# A nanobody against a strand and helix of ThiS

The nanobody in this study covered an exposed β-strand, a neighboring helix and nearby loops of the thiamine biosynthesis protein ThiS from Epsilonproteobacteria. This surface offered backbone groups for hydrogen bonding and a hydrophobic patch bordered by charged side chains. Every structure and outcome described here was computed, and none was measured.

Target sequence: MLVCDGVNGMKKVWINGEEREFLDALTLLEMIESLGIMEKVMAAAVNTQIIKQAEWGAFIPKAGDRIELLQFVGGGER

Starting nanobody: EVQLQESGGGLVQAGGSLRLSCAASGSSISTYVIGWYRQAPGKQREVVAVIGISGRANYVDSVKGRFTISRDNAKNTVYLQMNSLKPEDTAVYYCNVYTGVPSGGGEWGKGTLVTVSS

Backbone model:
Amino acid sequence: MLVCDGVNGMKKVWINGEEREFLDALTLLEMIESLGIMEKVMAAAVNTQIIKQAEWGAFIPKAGDRIELLQFVGGGER
Amino acid sequence: EVQLQESGGGLVQAGGSLRLSCAASGSSISTYVIGWYRQAPGKQREVVAVIGISGRANYVDSVKGRFTISRDNAKNTVYLQMNSLKPEDTAVYYCNVYTGVPSGGGEWGKGTLVTVSS
């Protein structure tokens, strides 16, 4: 059996139930930024553990992690 | 919407260098995470380098130490400096908004062909 997983330095994670494949070294902050929702995210959890916003830039999700992003969804803009 | 156009490809001998450009129009590149991708004949398009909003660069293993991604927000452009090129780097290179899905975050451009001989 050949081992092909992770040879490119990529990892698969789940974000709000959708699978995505990111470079291994991407931080949680960079993942949130890539989705274009940084201004909307109120809270982030990885495998049910809340990650404080100050920690997003140092937190590197692992392959298989389940990321839940709680977004500001009120009808309000101002 | 942001429109991205690739340029800078060409024919180069193994060991050589090229610098690719990803010029943005329609809106500022400064708020996007940008990836460089490549597609070799008969293969799926794959990301090779990603640059975050802060300018932090990330690479797949096969190009680490050889490729450098950078951004110049004042010129609305992202670059890929490719050094120590190998025949296996031969591909059409594309840039796109990076979101962690194969389809990319925006529309694909025509790309720029890089051919590495010998």

In the starting model, CDR3 residues Tyr98 to Val101 ran along the target strand from Arg20 to Leu23. The binder's Val33, Ile53 and Arg56 faced the helix, while its Val50, Asn58 and Val60 gathered around target Leu23. Each mutant carried edits to the best nanobody so far, called the parent.

## The helix face and the strand edge

The mutant I53M/Y59W/V101A ranked lower than the parent. Met53 still rested on target Glu33, and Trp59, like the tyrosine, only grazed target Leu23. Ala101 gave up most of valine's contact with target Arg20. In the framework, Val60 left target Leu23, and Asp61 lost a backbone hydrogen bond to target Asn8. These losses plausibly added up.

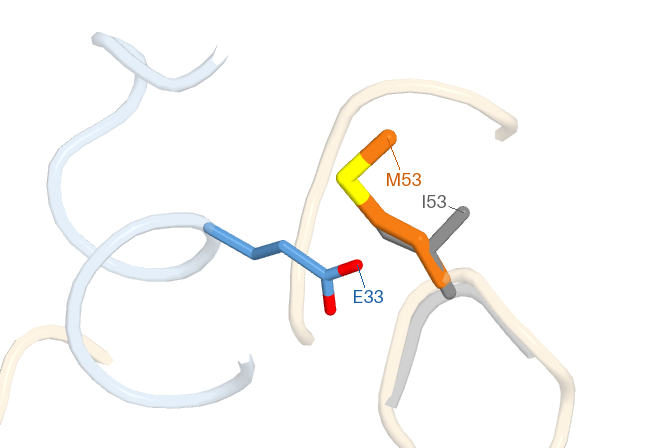
I53M beside target Glu33, with the old side chain in gray, the new one in orange and the target in blue. The close-ups each come from a single predicted structure, whose polar contacts are dashed; some don't hold up in repeat predictions, and the text doesn't count them.

I53T/Y98F/V101I was strongly disfavored by the calculation. The edits shortened the side chain against target Glu33, removed the hydroxyl from the ring beside target Phe22 and added bulk near target Arg20. The mutant could not be placed reliably, so contacts offered no explanation.

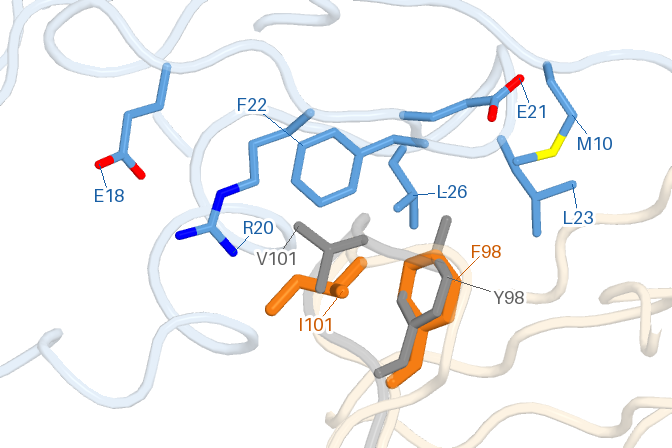
Y98F and V101I along the target strand from Arg20 to Leu23.

V50T/R56I was predicted to impair binding severely, and no dependable complex emerged. Val50 had covered target Leu23, while Arg56 had formed a salt bridge with target Glu30 and a hydrogen bond to the backbone of target Ala25. Isoleucine's side chain can make neither bond, and threonine probably suited the greasy leucine less well than valine.

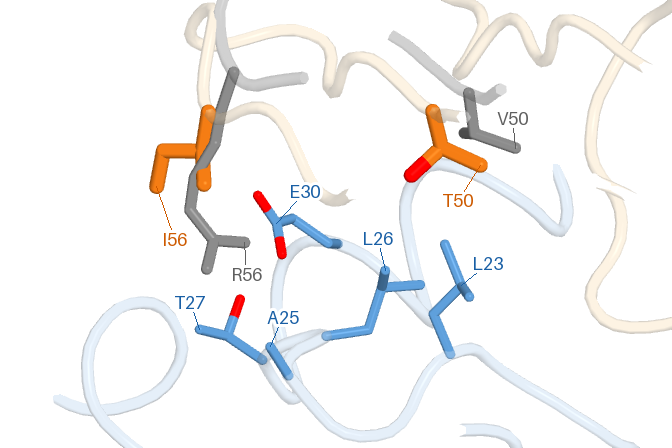
R56I and V50T near target Leu23, Ala25 and Glu30.

I53L/Y98F/G104E was predicted to be beneficial and became the parent. Leu53 kept the contact with target Glu33 and added a hydrogen bond to it from its own backbone. Phe98 lost tyrosine's hydrogen bonds to the target strand but lay against both Phe22 and Leu23 there. Where glycine had made no lasting contact, Glu104 formed a salt bridge with target Arg20, despite the like charge of target Glu18 nearby. Framework Val47 also reached target Leu23. No single edit could be credited.

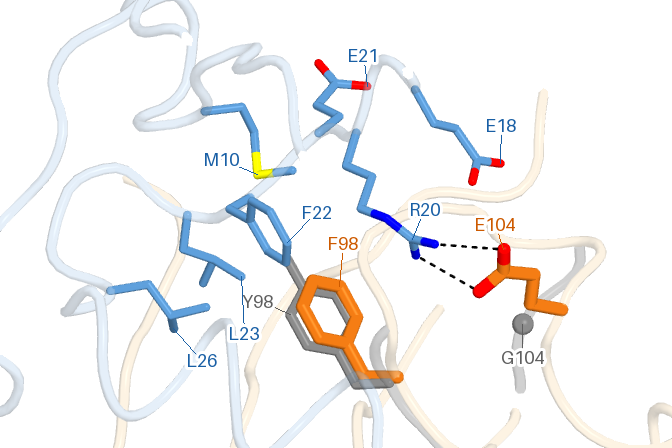
Y98F and G104E with target Glu18, Arg20, Phe22 and Leu23.

## The hydrophobic patch and its borders

I29V/N58A ranked higher, and both edits were carried forward. Position 29 had no stable contact with the target before or after. Ala58 still touched target Leu23 but no longer Leu26, and the binder's Leu53 lost its new hydrogen bond. The contacts did not explain the gain, although removing a polar amide from between two leucines may have helped.

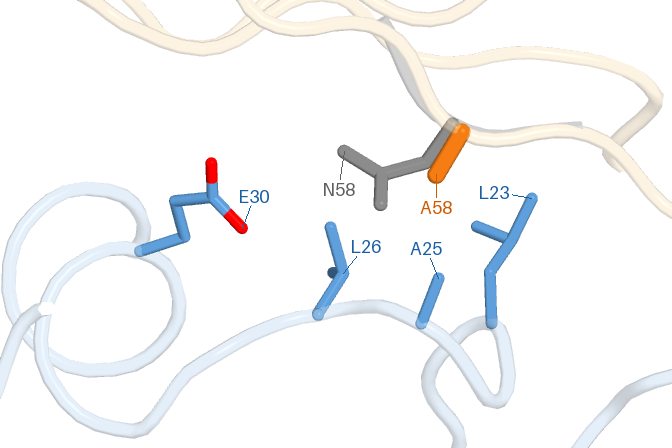
N58A beside target Leu23 and Leu26.

Y59F/F98P/E104D was predicted to be highly deleterious, leaving the binding mode uncertain. Tyr59 had been marginal to the interface, but proline removed the aromatic ring from target Phe22 and Leu23 and may have distorted CDR3. Aspartate also shortened the reach toward target Arg20.

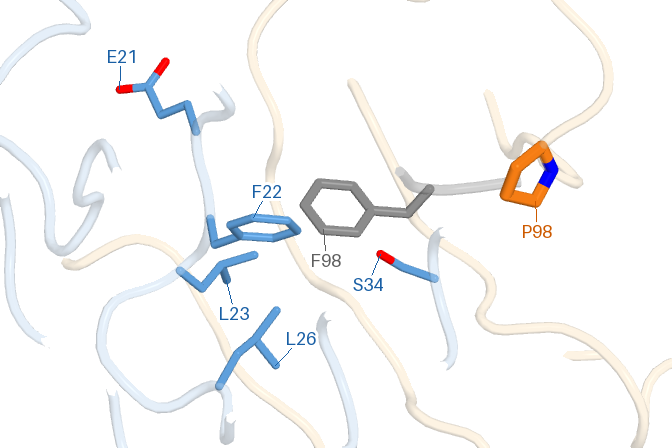
F98P near target Phe22 and Leu23, with the mutant laid onto the parent's pose.

The calculation strongly disfavored R56N/T99H/E104Q and gave it no credible placement. Neutral amides replaced the charged partners of target Glu30 and Arg20, a likely cost. Thr99 had bonded to target Arg20 through its backbone, so the effect of histidine was harder to judge.

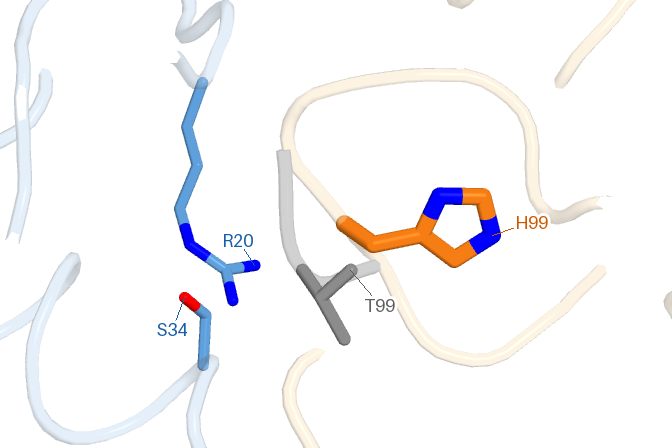
T99H near target Arg20 and Ser34, superimposed on the parent's pose.

V33T/V50E/G100I ranked far lower, without a well-defined complex. The binder's Val33 had rested on target Glu33 and Ser34, and its Val50 on target Leu23 and Leu26, where a buried charge would be expensive. Gly100 had shared a backbone hydrogen bond with target Glu21, a close approach that a branched side chain might obstruct.

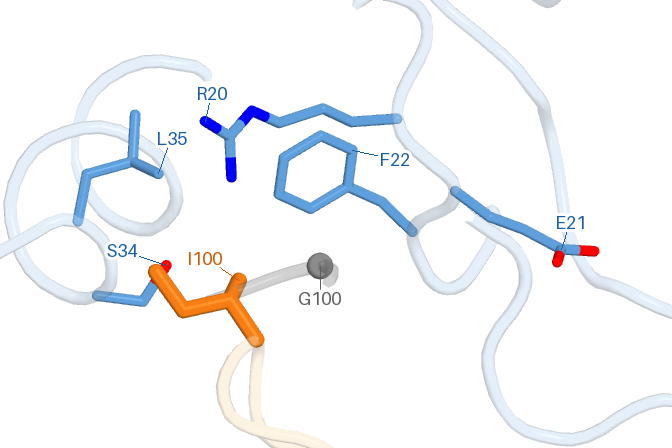
G100I among target Arg20, Glu21, Phe22 and Leu35.

I34M/F98Y/V101S was predicted to bind much more weakly, and its orientation was unresolved. The edits returned a hydroxyl to the ring on the hydrophobic patch and put a small polar residue against target Arg20. The binder's Ile34 had made no persistent target contact, so any effect there was probably indirect.

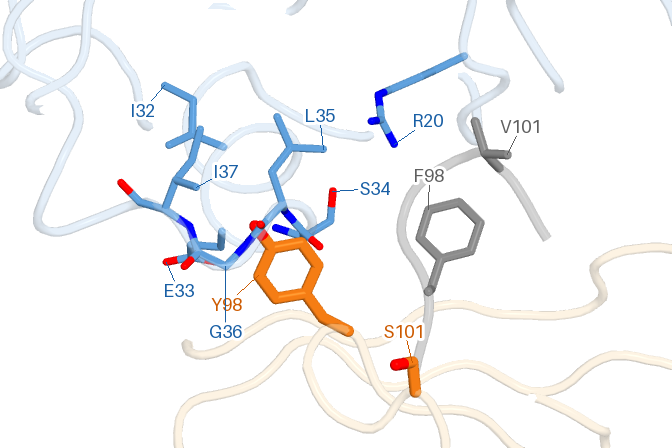
F98Y and V101S laid onto the parent's pose, with target Arg20 and Ile32 to Ile37.

I34M/Y59H also ranked far below the parent and yielded no trustworthy structure. The old contacts did not account for this, since Ile34 had none of note and Tyr59 merely brushed target Leu23. One or both residues may have supported the nanobody's own conformation.

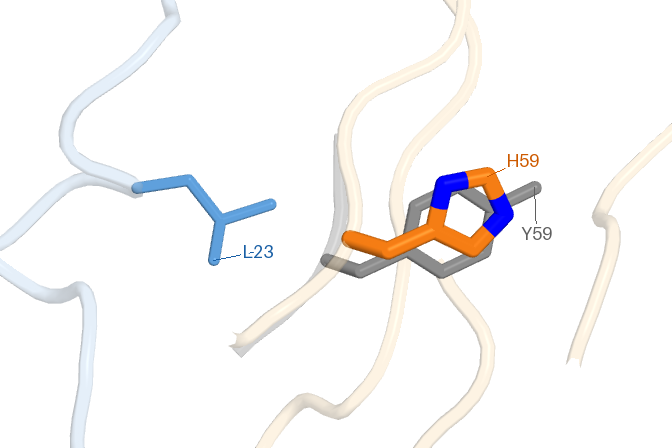
Y59H next to target Leu23.

## CDR2 at the helix, CDR3 at the strand

G52A/V101N/G105I was predicted to improve binding and became the new parent. Alanine's methyl group gave position 52 a contact with target Glu30 that glycine had lacked. Asn101 lay against target Arg20 as valine had, and position 105 remained without a stable partner. Filling a small gap at the helix was a plausible reason, though that edit was never tested alone.

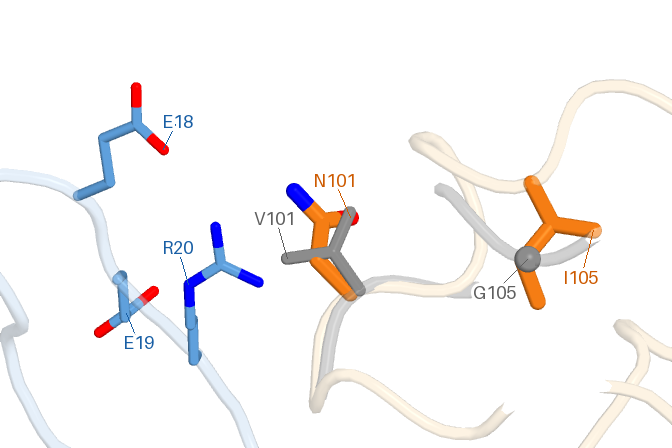
V101N and G105I with target Glu18, Glu19 and Arg20.

T31N/A52F/F98Y was heavily disfavored by the calculation. Position 31 stayed out of the interface. Phe52 reached target Leu26 as well as Glu30, but the binder's Val50 lost that leucine and its Arg56 lost the bond to target Ala25, suggesting crowding. Tyr98 exchanged packing against target Leu23 for a hydrogen bond to its backbone.

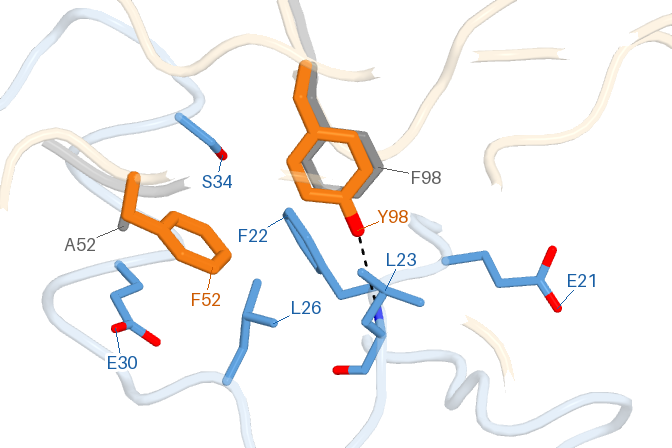
F98Y and A52F around target Phe22, Leu23, Leu26 and Glu30.

For V33S/F98T/T99Q, binding was predicted to be greatly impaired, and no reliable arrangement was found. Small polar residues replaced the valine on the target helix and the ring on target Phe22 and Leu23, presumably leaving both sites poorly covered. Whether Gln99 could keep the backbone bond to target Arg20 was unknown.

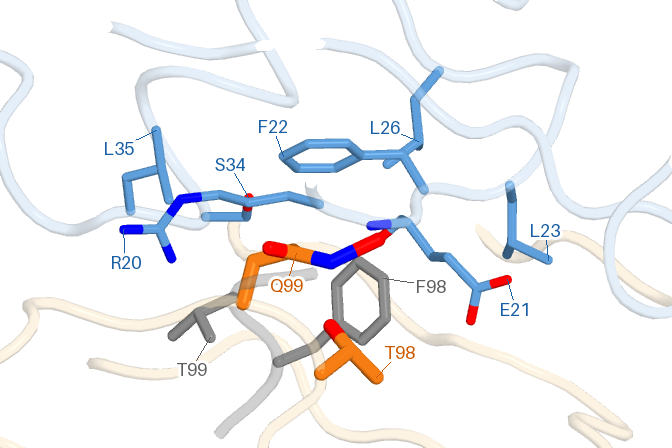
F98T and T99Q opposite target Arg20, Phe22 and Leu23.

F98H/E104K ranked much lower. His98 retained target Phe22 and Leu23, adding a contact with target Met10 and a bond to the Leu23 backbone. Lys104, however, lost the salt bridge, as expected of a positive charge facing target Arg20. The binder's Val47 gained target Leu23 while its Ala58 lost it, and its Val60 left target Asn8 and Met10. Histidine's extra contacts apparently did not offset these losses.

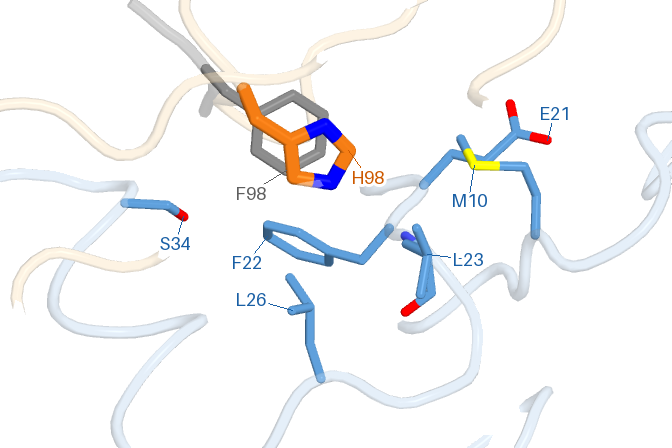
F98H with target Met10, Phe22 and Leu23.

F98W/G100S/E104T was predicted to be very deleterious, with no settled position on the target. Threonine could not preserve the salt bridge to target Arg20. Tryptophan and serine both added volume where CDR3 met target Glu21 to Leu23, which may have pushed the backbones apart.

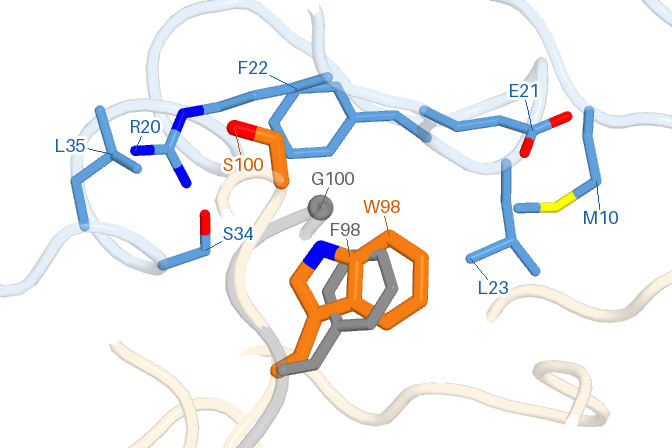
F98W and G100S near target Glu21, Phe22 and Leu23, overlaid on the parent's pose.

L53F/Y59F/F98Y was predicted to bind more weakly. Phe53 met target Glu33 as leucine had, and position 59 remained peripheral. Tyr98 bonded to the backbone of target Leu23 and shifted its packing from that residue to target Leu26, which the binder's Val50 lost. The hydroxyl may have drawn the ring into a less useful position.

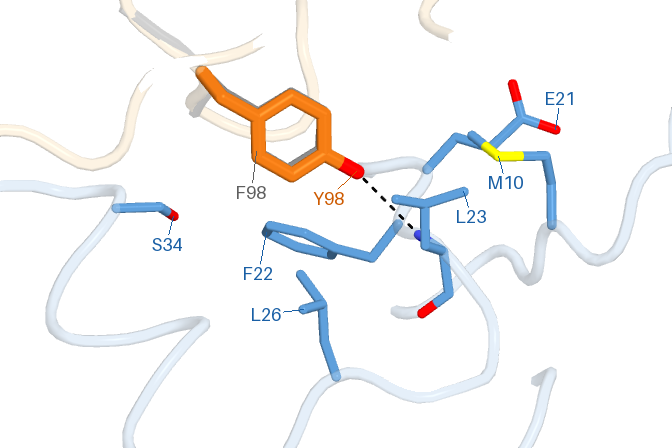
F98Y beside target Phe22, Leu23 and Leu26.

The calculation ranked R56Y/A58Q/G100L far lower and could not define its interface. Tyrosine removed the charge paired with target Glu30, glutamine brought an amide back beside target Leu23, and leucine added bulk at the backbone bond to target Glu21. Any of these could have been responsible.

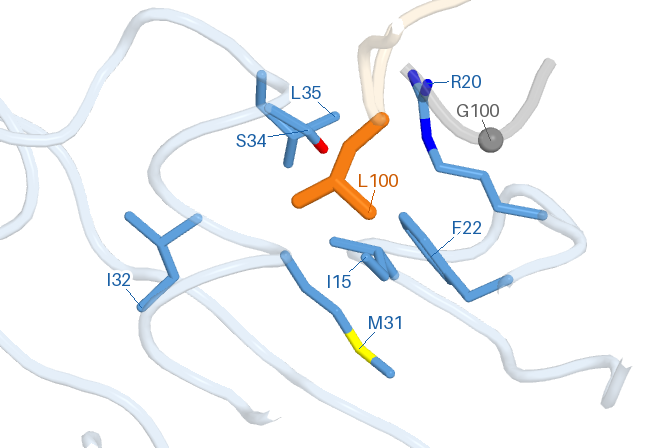
G100L placed on the parent's pose, among target Arg20, Phe22, Ser34 and Leu35.

V50T/G100Y/E104D was strongly disfavored and produced no convincing model. It put a hydroxyl against target Leu23 and Leu26, a large ring where glycine had approached target Glu21, and a shorter acid opposite target Arg20. Preserving shape at position 50 and charge at 104 was not enough in this combination.

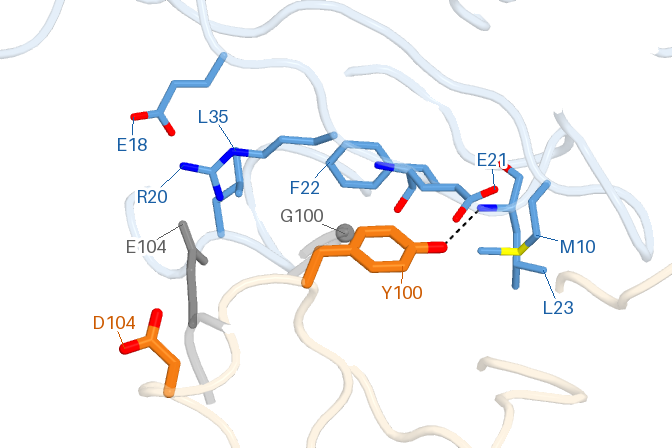
G100Y and E104D with target Glu18, Arg20, Glu21 and Phe22.

A52L/F98Y/N101S was predicted to impair binding greatly. Leu52, like phenylalanine before it, reached beyond target Glu30 to Leu26, while the binder's Val50 lost that leucine and its Val33 lost target Glu33. Tyr98 bonded to the backbone of target Glu21 and Leu23 but no longer packed against the latter, and Ser101 scarcely reached target Arg20. Again, new hydrogen bonds seemed not to repay lost packing.

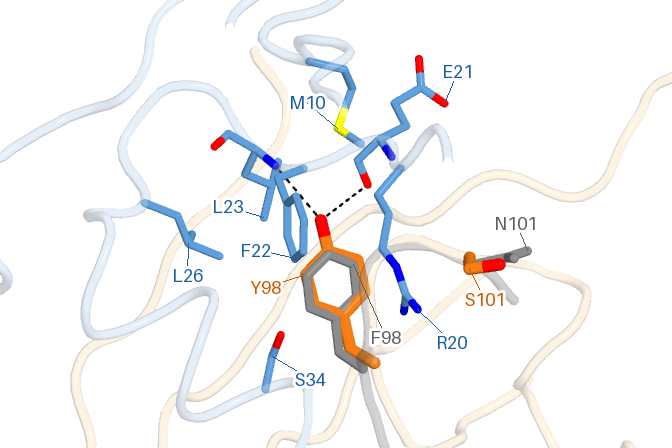
F98Y and N101S along target Arg20 to Leu23.

## The interface as a whole

The best design came from the G52A/V101N/G105I mutant, which also carried I53L/Y98F/G104E and I29V/N58A. It ranked far higher than the starting nanobody, and its interface was predicted with confidence.

Final nanobody: EVQLQESGGGLVQAGGSLRLSCAASGSSVSTYVIGWYRQAPGKQREVVAVIALSGRAAYVDSVKGRFTISRDNAKNTVYLQMNSLKPEDTAVYYCNVFTGNPSEIGEWGKGTLVTVSS

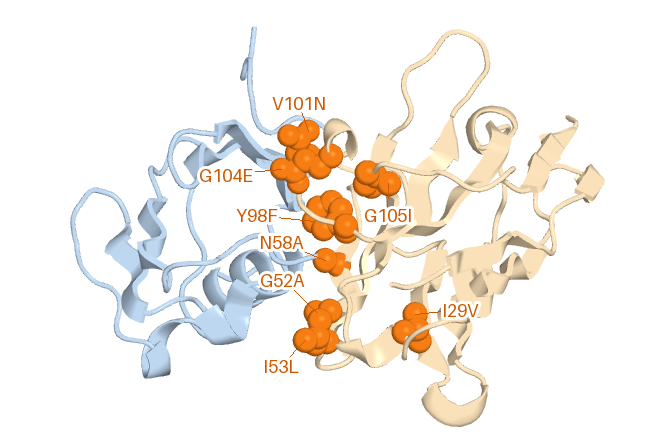
The final complex, with the target in pale blue, the binder in pale orange and the side chains that differ from the start as orange spheres.

The predictions favored a nonpolar center over target Phe22, Leu23 and Leu26, supplied by the binder's Phe98, Val50 and Ala58. Two salt bridges flanked it, joining Arg56 to target Glu30 and Glu104 to target Arg20. Thr99 and Gly100 held the target strand through their backbones, with a medium-sized residue at 101, asparagine or valine, against target Arg20. At the helix, the preferred set was Val33, a small Ala52 and Leu53. Framework Val47, Val60, Asp61 and Ser62 covered target Asn8 to Met10.

The predictions disfavored mutants that gave up either salt bridge, made binder position 33 or 50 polar, put a large residue at 52 or added a side chain at 100. Every mutant that replaced Phe98 also ranked lower, even with another aromatic ring. Because edits always came in groups, these preferences remained inferences. Together they favored a binder with snug hydrophobic packing, complementary charges at the rim and room for CDR3 to lie close to the strand.